The target is the TfoX N-terminal domain-containing protein from Chlamydiia: MSKWKKSSEALVEKFQNCMDVFEELEPRKMFGYPCRFLNGNMLTGLHEENWVLRLAEEDREEIQKLGAKPFEPMGRKMREYVLLPAEILGDETQLKAWIKRSIAFVDALPPK

The starting antibody Fv, numbered sequentially along each chain, is: VH: QVQLQQWGAGLLKPSETLSLTCAVYGGSFSGYYWSWIRQPPGKGLEWIGEISQSGSTNYNPSLKSRVTMSVDTSKNQFSLKVSSVTAADTAVYFCARSKKDDYVMDVWGKGTTVTVSS VL: QSVLTQPPSASGTPGQRVSISCSGSSSNLFWGLVWWYQQLPGTAPKLLIFPKGDRPSGVPDRFSGSKSGTSASLAISGLRSEDEADYYCAALDDSNLNVVFGTGTKVTVL

Structure prediction before any mutation:
């Protein structure tokens, strides 16, 4: 019961609407949060009020210049993940472009 | 309060099939995943696998070739079978519940001792 | 498959603090999450600490969990005789989404 806060309904709806257009991705919930997987590898998901995205190192460096923050669900950085900044979340075209970069990275990982 | 009751044969000969059943009382069967865990005498816990209400399974790779789980939603029951048992399968077997996407087992059965003669 | 290593035993006298480590590879654990179970002698395990470090209802506040990278720790402050039990950490292996238990720690109250 005393766990991470649930994502707001508005954020969940936005995530599902955006991610549903990527039909190759498998929807799953992880610890109560909606997520998307590709070939058994996690690609993106929600954590509390944040939208988490898995990216290659060069893309992480680029998106950090746009205000992305490290993902630290346990107080320590999870290397391959970033929190999407508000500027990207507020621009559907940019958001989908970054998701496509994530797909390219995760698709190259060994299947699980 | 949710309670898990489990039963099955406790004494087996090598090569037989272990078969255990767990029934869910005092709570909903839907919205949860149902797990089996075992503990050899004096040793630690080993996760065997889980099954959803719809019958989707996920098994420990080291046991996957010998393990089958099933559900009977009309009886709020789920079952474990382990084929071709040996003395290494001697353990206390627990059933447990986790919330659908949580993997954290919050309710456990009391355990069933299974002994495989050597 | 991931291995979560714990010390085989830990001990203390009543009132002392005991800490139990849980070590594993964070690259193989989903989000590096670790949670804890207590197993009293002759009983089934009981959930003790959630992945975030919270306690379920009914678990005393002298139990606490913490994390540093791939290592997690369970602390028992104000040790009591009823804390004599086996303690297991658990995590999710991210390669196949299996639950992995730690090797277990027997806590003895002297």
């Amino acid at each position: 019961m005393s766990k991470w806060k649930k994502s707001s309904e508005a954020l969940v709806e936005k995530f599902q609407n955006c991610m549903d257009v990527f039909e190759e991705l498998e929807p799953r919930k992880m610890f109560g949060y909606p997520c998307r997987f590709l070939n058994g590898n996690m690609l993106t998901g929600l954590h509390e009020e944040n939208w988490v995205l898995r990216l290659a190192e060069e893309d992480r460096e680029e998106i950090q210049k746009l205000g992305a923050k490290p993902f630290e669900p346990m107080g320590r950085k999870m290397r391959e993940y970033v929190l999407l900044p508000a500027e990207i979340l507020g621009d559907e075209t940019q958001l989908k472009a970054w998701i496509k970069r994530s797909i390219a990275f995760v698709d190259a990982l060994p299947p699980k | 309060q949710v309670q898990l009751q489990q039963w099955g044969a406790g004494l087996l000969k090598p090569s037989e099939t272990l078969s255990l059943t767990c029934a869910v009382y005092g709570g909903s069967f839907s919205g949860y995943y149902w797990s089996w865990i075992r503990q050899p005498p004096g040793k630690g816990l080993e996760w065997i696998g889980e099954i959803s209400q719809s019958g989707s399974t996920n098994y420990n790779p080291s046991l996957k070739s010998r393990v089958t789980m099933s559900v009977d939603t009309s009886k709020n029951q789920f079952s474990l079978k382990v084929s071709s048992v040996t003395a290494a399968d001697t353990a206390v077997y627990f059933c447990a519940r986790s919330k659908k996407d949580d993997y954290v087992m919050d309710v456990w059965g009391k355990g069933t001792t299974v002994t495989v003669s050597s | 498959q991931s291995v979560l290593t714990q010390p085989p035993s830990a001990s203390g006298t009543p009132g002392q603090r005991v800490s139990i480590s849980c070590s594993g590879s964070s690259s193989n654990l989903f989000w590096g999450l670790v949670w804890w179970y207590q197993q009293l002698p002759g009983t089934a395990p009981k959930l003790l600490i959630f992945p975030k470090g919270d306690r379920p209802s009914g678990v005393p506040d002298r139990f606490s969990g913490s994390k540093s990278g791939t290592s997690a720790s369970l602390a028992i402050s104000g040790l009591r005789s009823e804390d004599e039990a086996d303690y297991y950490c658990a995590a999710l292996d991210d390669s196949n989404l299996n639950v992995v238990f730690g090797t277990g720690t027997k806590v003895t109250v002297l």

Every structure and binding change described here is a computational prediction, not an experimental observation.

The first variant carries L:Leu33Phe in CDR-L1 (H: and L: mark the binder's heavy and light chains, and target residues have no prefix). The starting design has no reliable pose, so the leucine's contacts are unknown. With this mutation, the binder is predicted to bind more tightly. The phenylalanine rests against Trp4, Phe31, Tyr33 and His47, an aromatic cluster that probably suits a flat ring. This variant becomes the parent, the best design so far, on which further mutations are made.

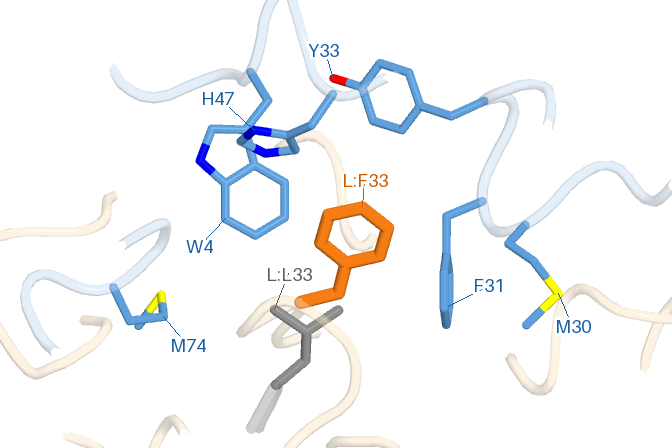
L:Leu33Phe is shown with the old side chain gray, the new one orange, and target Trp4, Phe31, Tyr33, His47 and neighbors blue. Dashes in these pictures mark polar contacts in a single prediction; only those that persist from model to model count as bonds in the text.

L:Leu97Ala shortens a CDR-L3 residue that only grazes Arg28, Phe37 and Gly40. Predicted binding is impaired, and the parent stays. The variant cannot be placed reliably on the target. Such light contacts hardly explain this, though the leucine may help shape its loop.

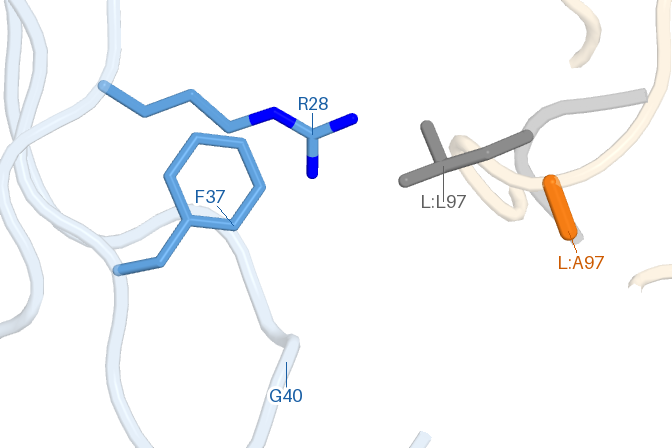
L:Leu97Ala is shown with target Arg28, Phe37 and Gly40.

L:Trp31Val replaces a CDR-L1 tryptophan lying against Met42, Gly45, Leu46, His47, Val52 and Phe71. This variant is expected to bind far less tightly than the parent and is dropped. No dependable pose emerges. A small, branched valine is probably a poor substitute for the broad indole ring in this mostly nonpolar pocket.

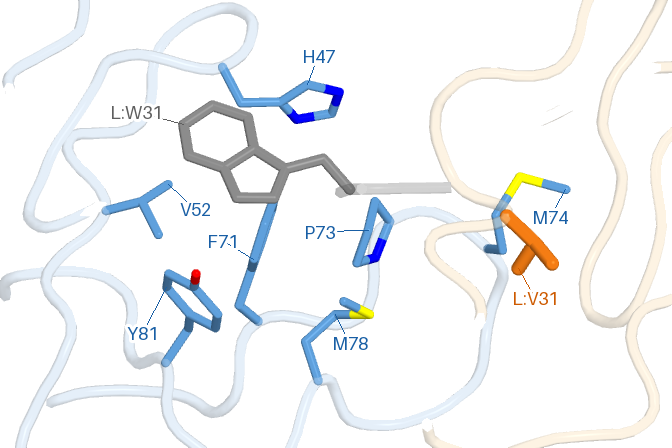
L:Trp31Val is laid onto the parent's pose, near target His47, Val52, Phe71 and Met78.

H:Asp102Asn and L:Lys52Met come together. The CDR-H3 aspartate brushes Phe31, while the CDR-L2 lysine contacts Tyr33 and shares a backbone hydrogen bond with Trp4. For this pair, computed binding improves, and both mutations enter the parent. The asparagine still only brushes Phe31. The methionine keeps the lysine's contacts and adds packing against Trp4, while L:Trp31 trades Leu46 for Met78. An uncharged chain plausibly suits the aromatic rings of Trp4 and Tyr33, but neither mutation can be credited alone.

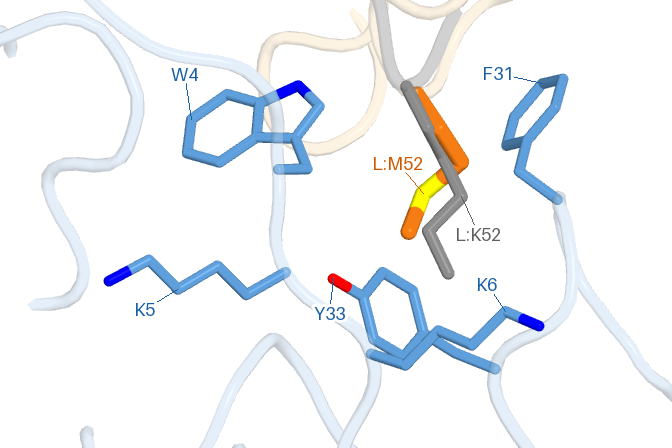
L:Lys52Met is shown with target Trp4, Lys5, Lys6, Phe31 and Tyr33.

The next variant combines L:Phe30Val with the reversion L:Met52Lys. The CDR-L1 phenylalanine touches Met30, Phe31 and Met42, and the methionine touches Trp4 and Tyr33. With both mutations, the modelled binder holds the target much less tightly, so neither is kept. It also has no trustworthy pose. Since an earlier parent docked with L:Lys52, suspicion falls on the lost ring, although the two effects are not separated.

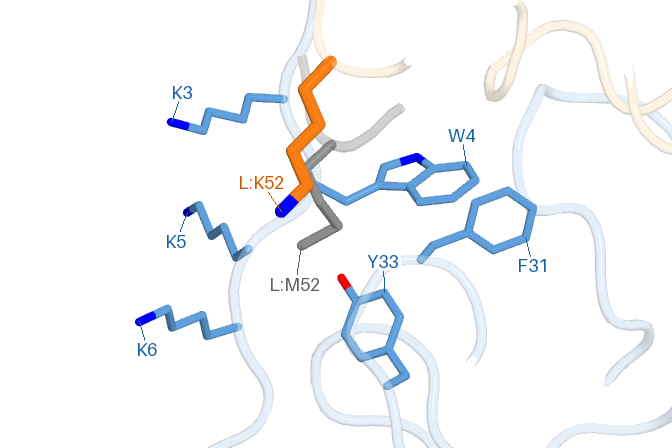
L:Met52Lys is shown near target Lys3, Trp4, Lys5 and Tyr33.

L:Trp31Pro removes the indole that now contacts Met42, Gly45, His47, Val52, Phe71, Met78 and Tyr81. Binding is predicted to be impaired, and the tryptophan stays. Proline touches Phe71, Pro73 and Met78, and H:Tyr33 gains a hydrogen bond to Arg28. The compact ring seems to cover only one side of the pocket.

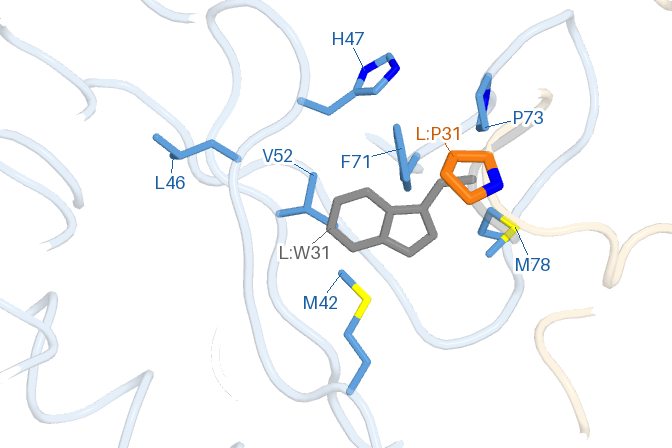
L:Trp31Pro is shown among target Met42, His47, Phe71, Pro73 and Met78.

L:Phe33Leu restores the original residue at the position facing Trp4, Phe31, Tyr33 and His47. By prediction, this variant should bind less tightly than the parent, which is retained. Leucine reaches Trp4 and Phe31 but loses Tyr33 and His47. This agrees with the first variant and suggests that the ring helps by spanning the whole cluster.

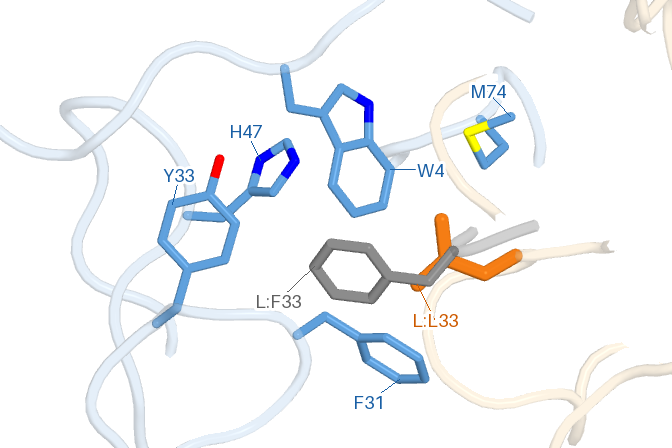
L:Phe33Leu is shown with target Trp4, Phe31, Tyr33 and His47.

L:Trp31Phe puts a different aromatic residue in place of the tryptophan in the pocket around Met42, His47 and Phe71. Here computed binding worsens, and the parent is unchanged. Phenylalanine keeps most of the contacts but misses Gly45 and Tyr81, while L:Ser27 gains a hydrogen bond to the Lys77 backbone. A single ring apparently fills the pocket less completely.

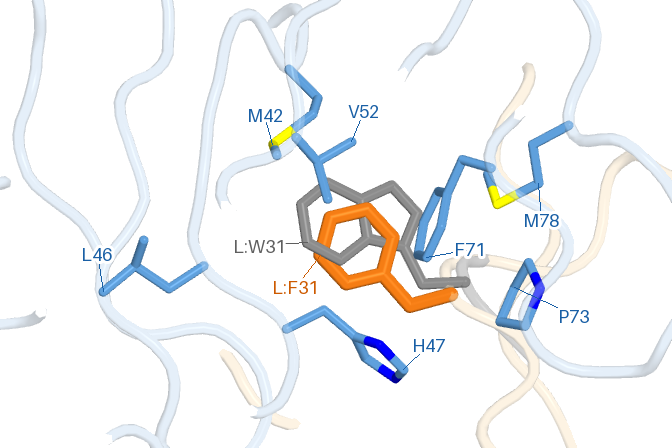
L:Trp31Phe is shown among target Met42, His47, Val52, Phe71 and Met78.

H:Asp101Glu, L:Ser26Glu and L:Asp93Glu are made together. H:Asp101 in CDR-H3 lies against Lys29, L:Ser26 in CDR-L1 skims Arg76, and L:Asp93 in CDR-L3 has no lasting target contact. With these mutations, the binder is predicted to bind more tightly, and all three are carried forward. H:Glu101 keeps Lys29 and adds hydrogen bonds to the backbones of Phe31 and Gly32, the former through its own backbone. The light-chain glutamates add no contacts, but H:Tyr33 bonds to Arg28 and L:Asp54 meets Lys3. CDR-H3 may be better seated, though no single mutation is shown to be responsible.

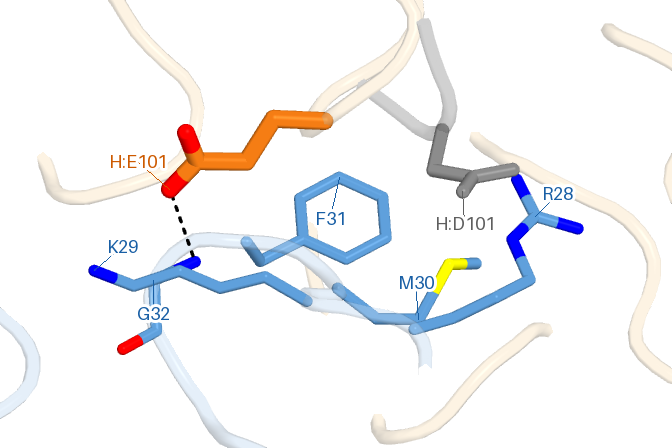
H:Asp101Glu is shown with target Arg28, Lys29, Met30, Phe31 and Gly32.

L:Trp31Ile swaps in an aliphatic side chain for the indole that touches Met42, His47, Phe71 and the rest of that pocket. Modelled binding is severely impaired, and the mutation is discarded. As with valine, no reliable pose is found. Both residues branch at the beta carbon and cost more than proline does, so shape probably matters as well as size.

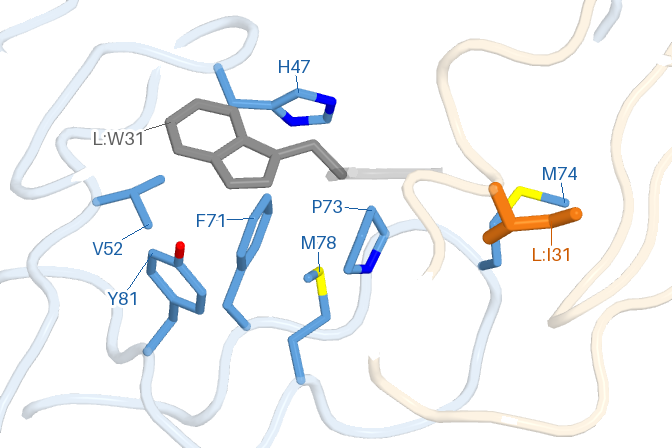
L:Trp31Ile is laid onto the parent's pose, near target His47, Val52, Phe71 and Tyr81.

Another variant joins L:Glu26Leu, L:Gly53His and L:Leu92Ile. The glutamate skims Arg76, the CDR-L2 glycine lightly touches Ser2 and Lys3, and the CDR-L3 leucine sits against Phe31. This variant is expected to bind far less tightly than the parent and is set aside. L:Leu26 contacts Met74 and Arg76, L:His53 contacts Ser2, and L:Ile92 retains Phe31. However, L:Met52 loses its backbone bond to Trp4, and L:Asp54 leaves Lys3. Replacing the glycine may displace CDR-L2, but any of the three could contribute.

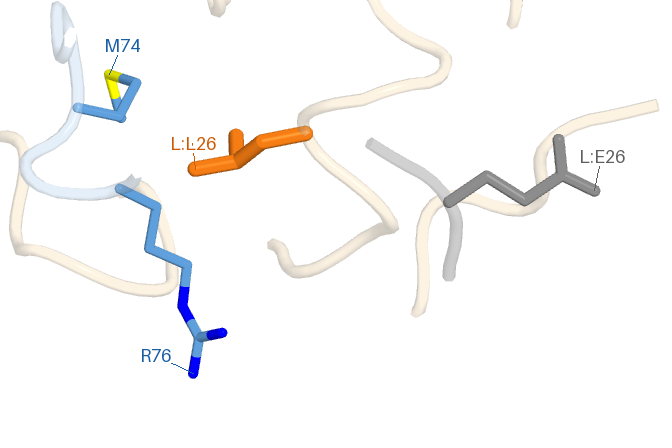
L:Glu26Leu is shown with target Met74 and Arg76, with the parent laid onto the variant's pose.

L:Leu29Ile alters a CDR-L1 residue in marginal contact with Met78. The predicted consequence is that binding improves, making this the parent. Isoleucine touches Met78 just as faintly, and L:Asp94 loses contact with Tyr81, so the contacts do not explain the gain. An effect on the loop carrying L:Phe30 and L:Trp31 is one possibility.

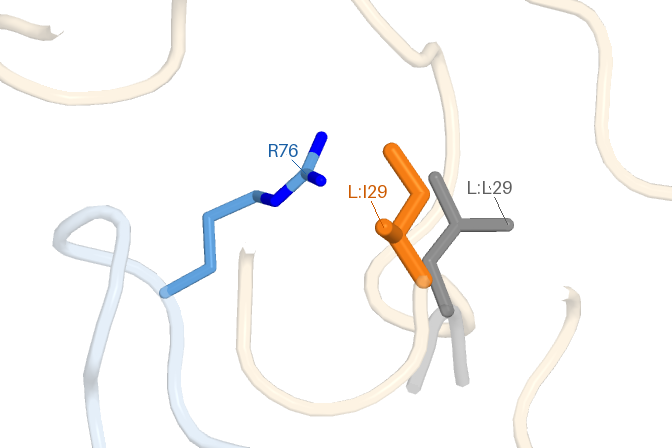
L:Leu29Ile is shown with target Arg76.

H:Glu101Asp is paired with L:Pro51Leu. The glutamate lies against Lys29 and Phe31 and bonds to the Phe31 and Gly32 backbones, while the CDR-L2 proline rests on Phe31. With this pair, the binder is computed to bind much less tightly, and the parent stands. Aspartate keeps the hydrogen bonds but loses the packing, and leucine scarcely reaches Phe31. Despite some new contacts, L:Trp31 loses Gly45, Val52 and Met78. The binder seems to shift on the target, through either mutation or both.

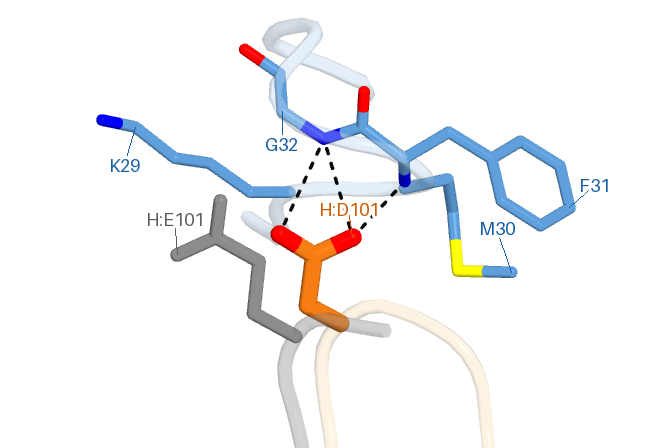
H:Glu101Asp is shown with target Lys29, Met30, Phe31 and Gly32.

L:Leu92Gly removes a side chain that sits against Phe31. Predicted binding is greatly impaired, so the leucine remains. Glycine makes no stable target contact, and hydrogen bonds vanish from H:Tyr33 to Arg28, H:Glu101 to Gly32 and L:Met52 to Trp4. L:Ser66 now meets Met1, and L:Lys67 forms a salt bridge with Glu48. Changes this widespread suggest that the leucine helps orient the whole binder.

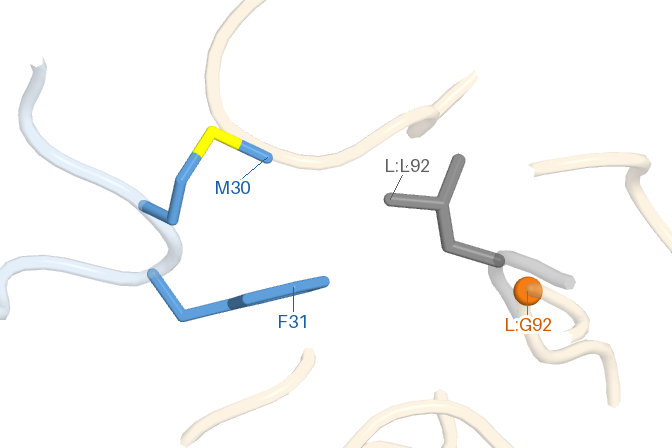
L:Leu92Gly is shown with target Met30 and Phe31.

L:Ile29Asp and L:Pro51Thr replace residues that graze Met78 and rest on Phe31, respectively. This variant is expected to bind far less tightly than the parent and is not kept. Its pose is uncertain. A charge at L:29 may disturb CDR-L1, or threonine may fit Phe31 poorly, but the two cannot be told apart here.

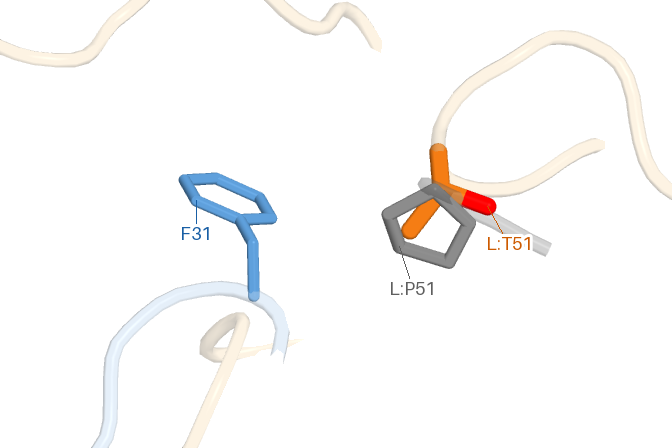
L:Pro51Thr is shown with target Phe31.

The best design overall carries H:Asp101Glu, H:Asp102Asn, L:Ser26Glu, L:Leu29Ile, L:Leu33Phe, L:Lys52Met and L:Asp93Glu. It has a confidently modelled interface and is predicted to bind far better than the start.

Its sequence is: VH: QVQLQQWGAGLLKPSETLSLTCAVYGGSFSGYYWSWIRQPPGKGLEWIGEISQSGSTNYNPSLKSRVTMSVDTSKNQFSLKVSSVTAADTAVYFCARSKKENYVMDVWGKGTTVTVSS VL: QSVLTQPPSASGTPGQRVSISCSGSESNIFWGFVWWYQQLPGTAPKLLIFPMGDRPSGVPDRFSGSKSGTSASLAISGLRSEDEADYYCAALEDSNLNVVFGTGTKVTVL

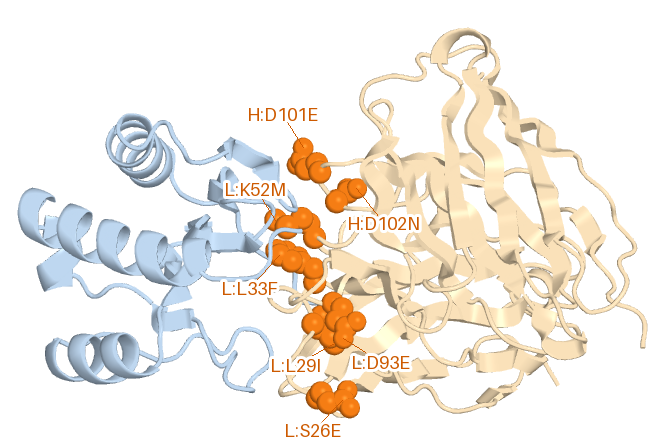
The final complex is shown with the target pale blue, the binder pale orange, and side chains that differ from the start as orange spheres.

Against this target, the predictions favor an aromatic CDR-L1. Tryptophan at L:31 fills the pocket around Met42, His47, Val52 and Phe71 and outperforms every replacement tried. Phenylalanine at L:33 spans Trp4, Phe31, Tyr33 and His47. Target Phe31 is further enclosed by L:Phe30, L:Trp35, L:Pro51 and L:Leu92, of which only the leucine is tested alone. Isoleucine at L:29 and leucine at L:97 are also preferred, despite little direct contact.

Around this core, the favored design makes polar contacts: H:Glu101 with the Phe31 and Gly32 backbones, L:Met52 with the Trp4 backbone, H:Tyr33 and H:Tyr103 with Arg28, and L:Asp54 with Lys3. Support for glutamate at H:101 and methionine at L:52 comes only from combined mutations. The predictions argue against shrinking the aromatic residues, placing valine or isoleucine at L:31, putting glycine at L:92 and, less certainly, replacing L:Pro51. New contacts at the rim do not appear to make up for disturbing the established ones.